Substitutions in an antibody Fv modeled against chicken transthyretin

The target was chicken transthyretin, a carrier of thyroid hormone. The site was a largely hydrophobic stretch of beta strands and adjoining loops, edged by serines and charged side chains. Every binding outcome below was a prediction drawn from a computed structure of the complex, not a measurement.

Target sequence: APLVSHGSVDSKCPLMVKVLDAVRGSPAANVAVKVFKKAADGTWQDFATGKTTEFGEIHELTTEEQFVEGVYRVEFDTSSYWKGLGLSPFHEYADVVFTANDSGHRHYTIAALLSPFSYSTTAVVSDPQE

Starting Fv: VH: QVQLVQSGAEVKKPGASVKVSCKASGYNLANYLMHWVRQAPGQGLEWMGYIVPIDGITKYNEKFKGKATMTSDTSASTAYMELSSLRSDDTAVYYCARFGIAVFGFDYWGQGTTVTVSS VL: DIVMTQSPSTLSASVGDRVTITCKASQSISDNLAWYQQKPGKAPKLLISDASLLQSGVPSRFSGSGSGTEFTLTISSLQPDDFATYFCQQTLNLLATFGQGTKLEIK

A model of the two together, with the target as the first chain:
Amino acid sequence: APLVSHGSVDSKCPLMVKVLDAVRGSPAANVAVKVFKKAADGTWQDFATGKTTEFGEIHELTTEEQFVEGVYRVEFDTSSYWKGLGLSPFHEYADVVFTANDSGHRHYTIAALLSPFSYSTTAVVSDPQE
Amino acid sequence: QVQLVQSGAEVKKPGASVKVSCKASGYNLANYLMHWVRQAPGQGLEWMGYIVPIDGITKYNEKFKGKATMTSDTSASTAYMELSSLRSDDTAVYYCARFGIAVFGFDYWGQGTTVTVSS
Amino acid sequence: DIVMTQSPSTLSASVGDRVTITCKASQSISDNLAWYQQKPGKAPKLLISDASLLQSGVPSRFSGSGSGTEFTLTISSLQPDDFATYFCQQTLNLLATFGQGTKLEIK
Repeated sequence: APLVSHGSVDSKCPLMVKVLDAVRGSPAANVAVKVFKKAADGTWQDFATGKTTEFGEIHELTTEEQFVEGVYRVEFDTSSYWKGLGLSPFHEYADVVFTANDSGHRHYTIAALLSPFSYSTTAVVSDPQE
Repeated sequence: QVQLVQSGAEVKKPGASVKVSCKASGYNLANYLMHWVRQAPGQGLEWMGYIVPIDGITKYNEKFKGKATMTSDTSASTAYMELSSLRSDDTAVYYCARFGIAVFGFDYWGQGTTVTVSS
Repeated sequence: DIVMTQSPSTLSASVGDRVTITCKASQSISDNLAWYQQKPGKAPKLLISDASLLQSGVPSRFSGSGSGTEFTLTISSLQPDDFATYFCQQTLNLLATFGQGTKLEIK
């Protein structure tokens, strides 16, 4: 299970990603990200999409109004990223699956550190009412 | 409780090598980058490089390429840095520091290992 | 290469003073900046991440601000325990670049 870090990150967006490349030691720019929300029938439905900036971040995946309670999957297209750099990755993609906003509205940063044969993720969860 | 404990101080002659260890406890070494940072007497902090313990990927500051070699042993929860062909200007305190991706910073540091190179 | 420049190099102040240390980056790093405190003979201690996020156990008299290329660390009411050297570090990438440090001396 992912560690939930109740951090002091003060962010205006309810769902943010931040991605780093461990081979180059840089932000991972132009990583495609898809977000899905689990429907009542157990299927994944399209929720949001974006691409990481030169800073390895996406700040505008969703809005406060749209980001309701639910189970979400954040999928990073890591294979396209590594292939674009001429490297052969092991994983087809990386994803993080989590329940959001079940104890009141929160803000989430999903951080990922990428290598060709491994990745790690963590969540920083904050309460915007504080 | 996360803790990084480094090997003890070393006194070396020019031309020798030294291997500094950094034993991690309270977390899985495989899940975090380990960085090495040096501080010469009276000077600031100078980043040397990092290792990704799970797969052995390393990235070095160009200044230390050929001087430093970073390795790890995840089964022993220990990271290592070896300095070769020591010179007097390699005299410094050497720190290991864990990169915490939750905070995007060095959240835990070893106590430092003093390496003194004198003829 | 991202160069971090701190000012001043040395700062003398009295207990109770409000002090400010400045850090400039050679290019925009958004809010990707950390501040560390180092006491003589000790390892650095992380005080602030993401320019303004105070770490657990750090007294509330410490605060950070800024974005882009200019950042400040402020101590609102200097205490004797705050005598130390302070470093900024860009955290945009993994090639950690530190400022040269600011030594805070108590008058």

Numbering is sequential along each chain. Binder residues are marked VH or VL, and unmarked residues belong to the target.

At the start, VH L33, VH F99, VH I101 and VH F104 covered the strands around L20 and L113, while VH Y50 and VL L94 hydrogen-bonded to the backbone of G25. This Fv was the first template, meaning the best design so far, from which each candidate was made and against which it was judged.

The first candidate was VH K59→D / VL L92→W. The lysine had grazed V23 and R24, and the leucine had rested on P27 and F55. Predicted binding was far weaker. The tryptophan kept the leucine's partners, but contacts with A111 and T121 disappeared, as did the salt bridge from VL D50 to K18. The bulky ring may have disturbed the fit, though the charge reversal could also have been responsible.

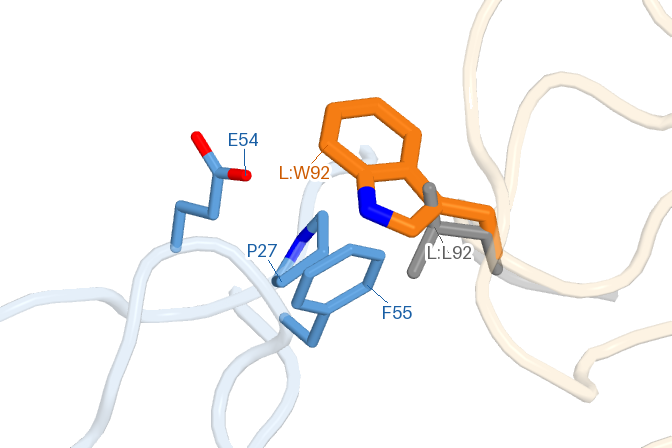
VL L92→W beside P27 and F55, with the old side chain gray, the new one orange and target residues blue. Throughout, dashed lines are the polar contacts of just the one model drawn; the text goes by what most predictions agree on, which may be fewer bonds.

VH D55→Q / VL L95→H replaced an aspartate hydrogen-bonded to S115 and S118 and a leucine that skimmed R24 and G25. This was a poorer predicted binder. The glutamine lay against F117 and bonded to its backbone, while the histidine only brushed G25. Losing the serine bonds was a plausible cost.

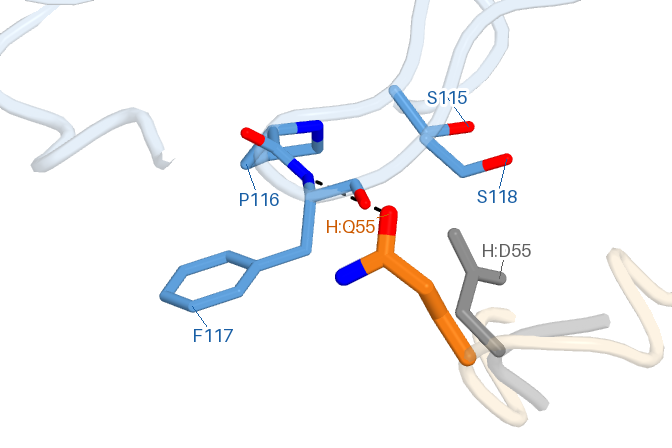
VH D55→Q with S115, F117 and S118.

In VH L33→V / VL S28→M / VL L92→F, the old residues had respectively contacted L113, grazed F55, and covered P27 and F55. The candidate came out level in the prediction. The valine drew back from L113, the methionine reached P2, and the phenylalanine kept P27 and F55, so gains and losses may have canceled.

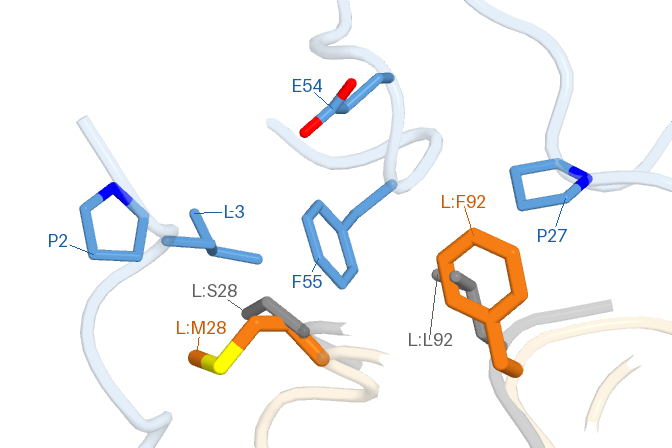
VL L92→F / VL S28→M near P2, P27 and F55.

VH D55→E lengthened the side chain bonded to S115 and S118. It came out ahead in the prediction and became the template. The glutamate lay against S115 and F117 and hydrogen-bonded to the S118 side chain and the backbones of F117 and S118. An extra methylene probably brought the carboxylate within reach of more donors, outweighing the loss of the VL D50 salt bridge.

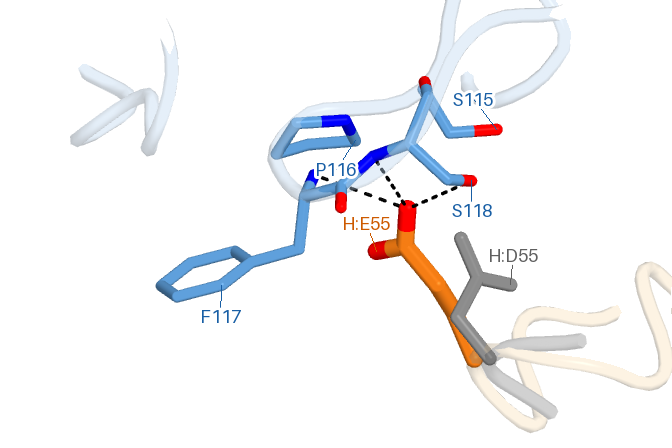
VH D55→E beside S115, F117 and S118.

Next came VH V52→H / VH I101→A / VL N93→S. The isoleucine had covered A111, A112, L113 and T122, whereas the other two made only glancing contacts. Predicted binding was about the same. The alanine gave up most of that packing, perhaps offset by new hydrogen bonds from the histidine to S115 and from the serine to the G25 backbone.

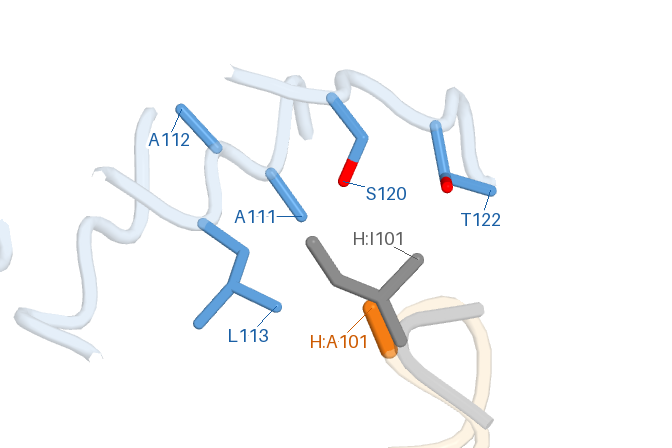
VH I101→A with A111, A112, L113 and T122.

VH A102→T / VL S30→Y / VL L95→T altered an alanine near T122 and V124, a serine against F55 and a leucine against G25. The candidate fell behind in the prediction. VH T102 met T122, the tyrosine spanned F55 and H59, and VL T95 made a backbone hydrogen bond with G25. These contacts did not explain the decline.

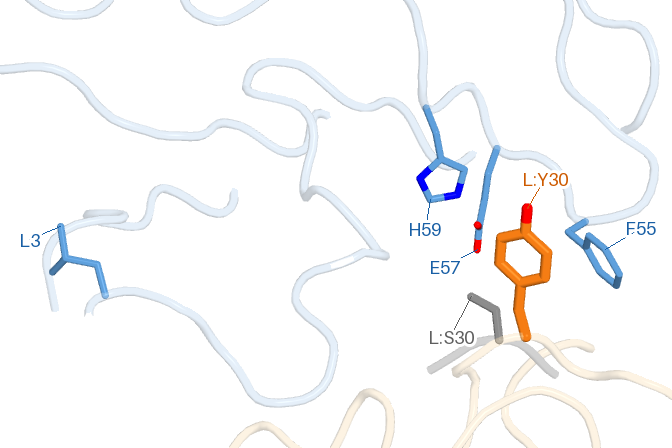
VL S30→Y near F55, E57 and H59.

VH I101→T / VL D31→F / VL T91→D changed the isoleucine on the strands, an aspartate with no steady partner and a threonine grazing K18. The prediction hardly moved. VH T101 retained little contact, but the phenylalanine found H59 and the VL D91 backbone bonded to K18, possibly in compensation.

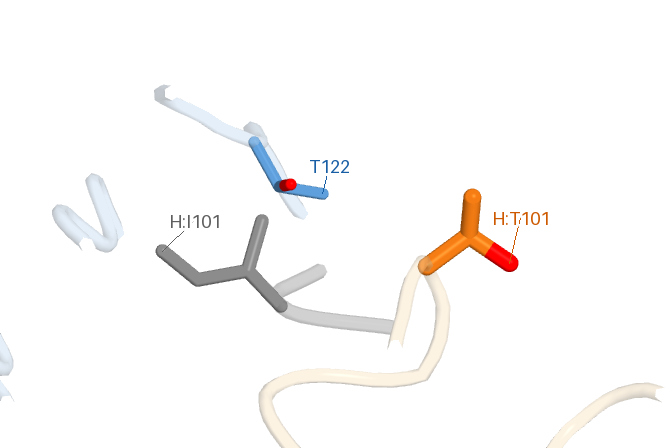
VH I101→T near T122, with the old binder laid onto the new pose.

VH A102→H / VL S28→F enlarged two residues that had lightly touched the target, the first at T122 and V124, the second at F55. It was neither a better nor a poorer predicted binder. The rings settled on T122 and F55, but VL S30 left F55 and VL L95 loosened from G25, suggesting an even trade.

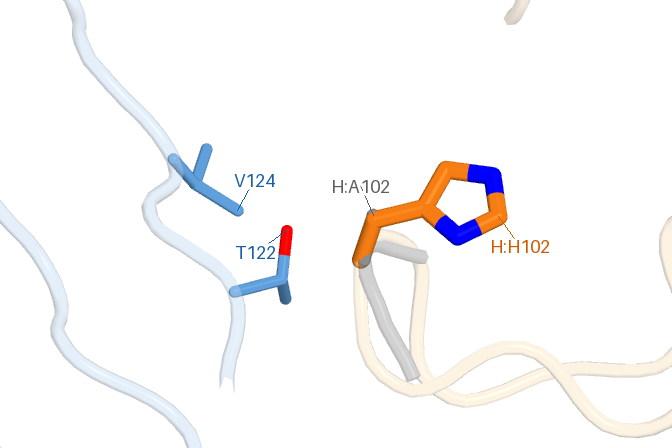
VH A102→H beside T122 and V124.

VH I101→L / VH F104→W exchanged the isoleucine over A111, A112, L113 and T122 and the phenylalanine over K18, L20 and A111. Predicted binding was stronger, and both substitutions entered the template. The leucine added S120 and T121 to the isoleucine's partners, the tryptophan lay on K18 and L20, and VL D50 regained its salt bridge. A closer hydrophobic fit to the strands seemed likely, although neither substitution was tested alone.

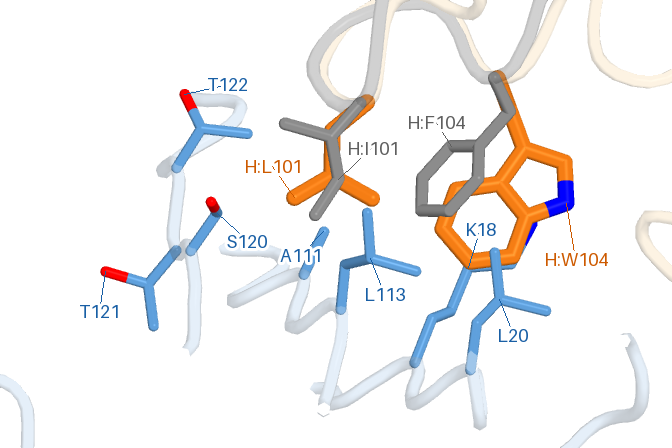
VH I101→L / VH F104→W with K18, L20, L113 and S120 to T122.

VL L53→D put a charge where leucine had leaned on V4 and H6. Predicted binding was essentially unchanged. The aspartate had no lasting partner, which suggested that this contact near the target's N terminus mattered little.

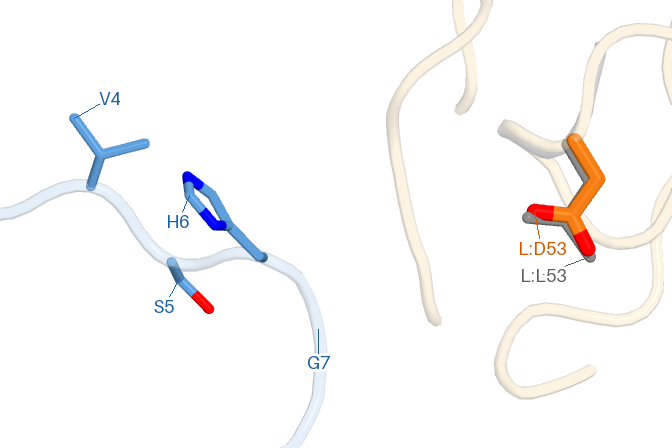
VL L53→D near V4 and H6.

VL S30→I replaced the serine against F55 and came out slightly behind in the prediction. The isoleucine also met only F55. A purely hydrophobic group may have been a poor match for the polar E57 and H59 nearby.

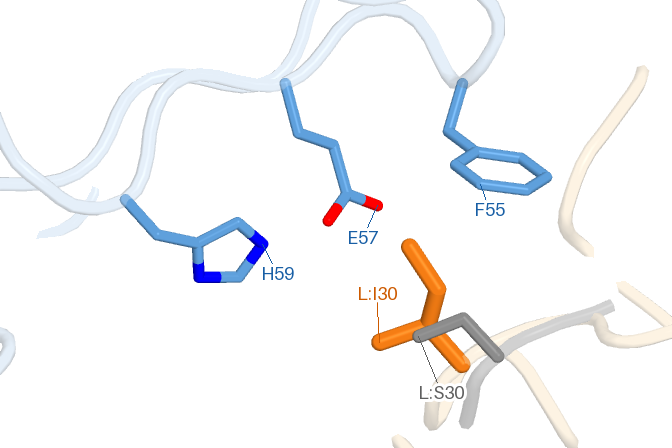
VL S30→I with F55, E57 and H59.

VH E55→L / VL L92→F removed the glutamate bonded to F117 and S118 and the leucine on P27 and F55. The result was a far poorer predicted binder. VH L55 still touched F117, but its side chain could not hydrogen-bond. Since the phenylalanine kept both partners and had been tolerated in an earlier combination, the missing carboxylate was the likelier cause.

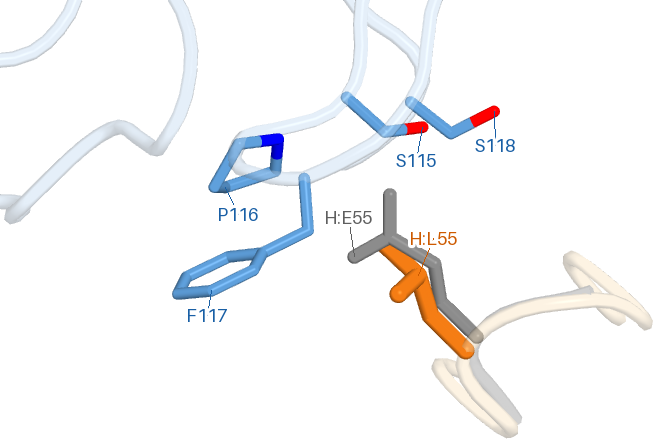
VH E55→L beside S115, F117 and S118.

VL N32→E / VL D50→Y changed two partners of K18, one hydrogen-bonded and one salt-bridged. Predicted binding weakened. The glutamate took over the salt bridge but sat close to E57, and the tyrosine lay against H6. Repulsion between the acids may have contributed, along with lost VH contacts at L20 and A111.

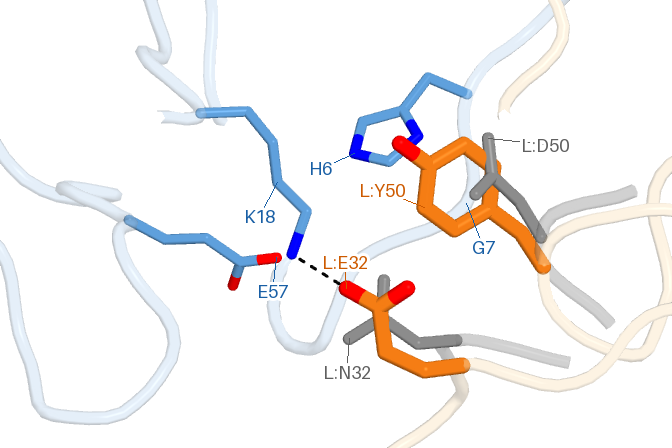
VL N32→E / VL D50→Y with H6, K18 and E57.

In VH K59→Y / VH L101→T, the lysine had lain along R24 and the leucine had spanned A111 to L113 and S120 to T122. This candidate came out behind in the prediction. The tyrosine preserved the R24 contact, but the threonine offered only a hydrogen bond to T122, probably too little to replace the broad packing.

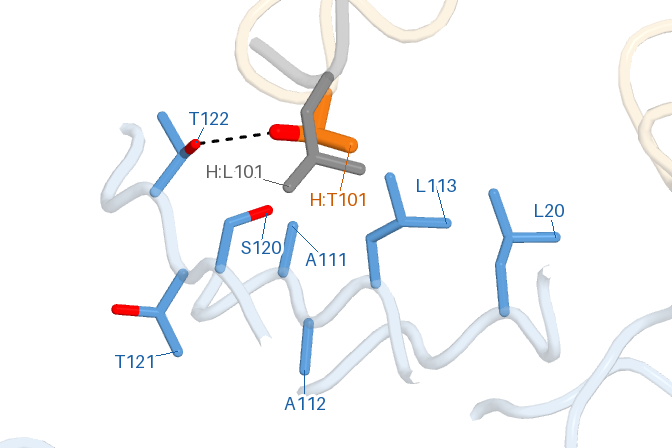
VH L101→T with A111 to L113 and S120 to T122.

VL L95→P altered a residue that only brushed R24 and G25. It gave a poorer predicted binder. The proline made no steady contact, the Fv shifted, and VH L101 lost A111, A112 and T121. Proline's constrained backbone may have reshaped the loop beside VL L94 and unsettled the wider interface.

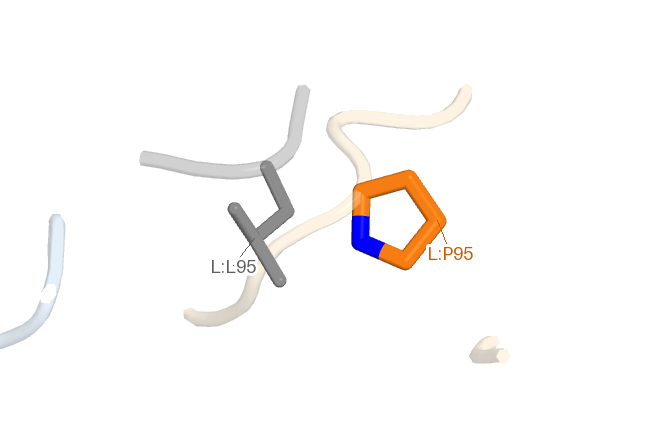
VL L95→P, with the old binder laid onto the new pose and no target residue close enough to draw.

VH V52→L / VL S30→R / VL D31→S replaced a valine grazing A22 and S115, the serine on F55 and an aspartate close to E57. Predicted binding strengthened, and the candidate became the template. The arginine formed salt bridges with D10 and E57, lay against F55 and H59, and hydrogen-bonded to H59. The leucine touched only lightly, the new serine had no steady partner, and VL D50 lost its salt bridge. Better charge complementarity was the likely reason, although the three substitutions were not separated.

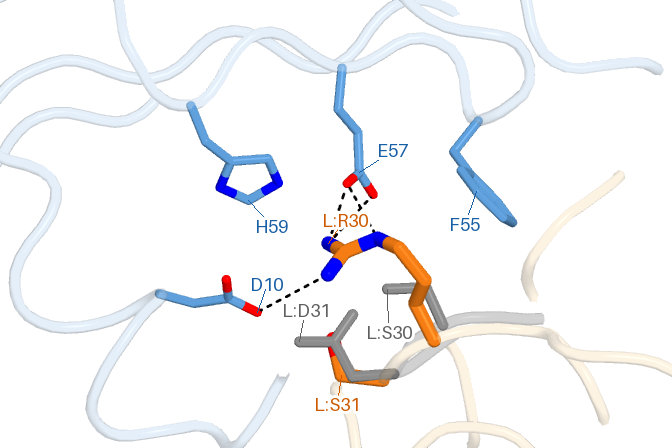
VL S30→R / VL D31→S with D10, F55, E57 and H59.

That candidate was the best overall and a far better predicted binder than the start. It carried VH V52→L / VH D55→E / VH I101→L / VH F104→W / VL S30→R / VL D31→S, and its interface was modeled with confidence.

Final Fv: VH: QVQLVQSGAEVKKPGASVKVSCKASGYNLANYLMHWVRQAPGQGLEWMGYILPIEGITKYNEKFKGKATMTSDTSASTAYMELSSLRSDDTAVYYCARFGLAVWGFDYWGQGTTVTVSS VL: DIVMTQSPSTLSASVGDRVTITCKASQSIRSNLAWYQQKPGKAPKLLISDASLLQSGVPSRFSGSGSGTEFTLTISSLQPDDFATYFCQQTLNLLATFGQGTKLEIK

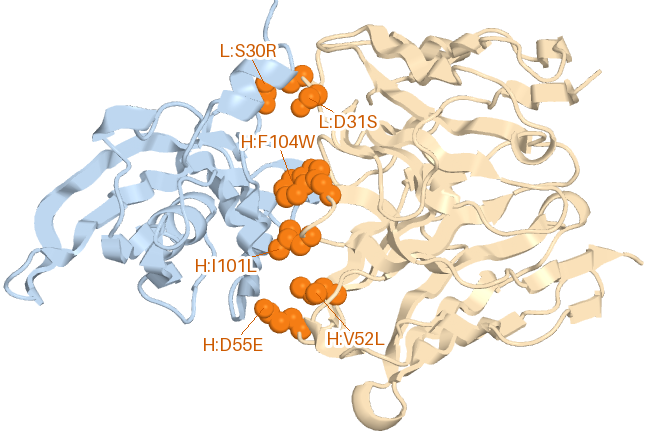
The final complex, with the target pale blue, the binder pale orange and side chains that differ from the start as orange spheres.

The predictions favored a hydrophobic center with well-matched polar edges. In the center, they preferred VH L101 together with VH W104 over the strands bearing L20, A111 and L113, alongside VH L33 and VH F99. VH Y50 and VL L94 held the backbone around G25, and VL L92 covered P27 and F55. At one edge, the clearest preference was for VH E55, a carboxylate long enough to reach the donors from S115 to S118. At the other, the favored combination placed VL R30 against D10 and E57, with neutral VL S31 beside it and VL N32 bonded to K18.

The predictions discouraged proline at VL position 95 and, mildly, isoleucine at VL position 30. Combined substitutions also argued, less directly, against an uncharged residue at VH position 55, an acid near E57, and VH D59 paired with VL W92. Shrinking VH position 101 was tolerated only alongside new polar contacts from other substitutions, and extra aromatic bulk at the rim brought no predicted gain.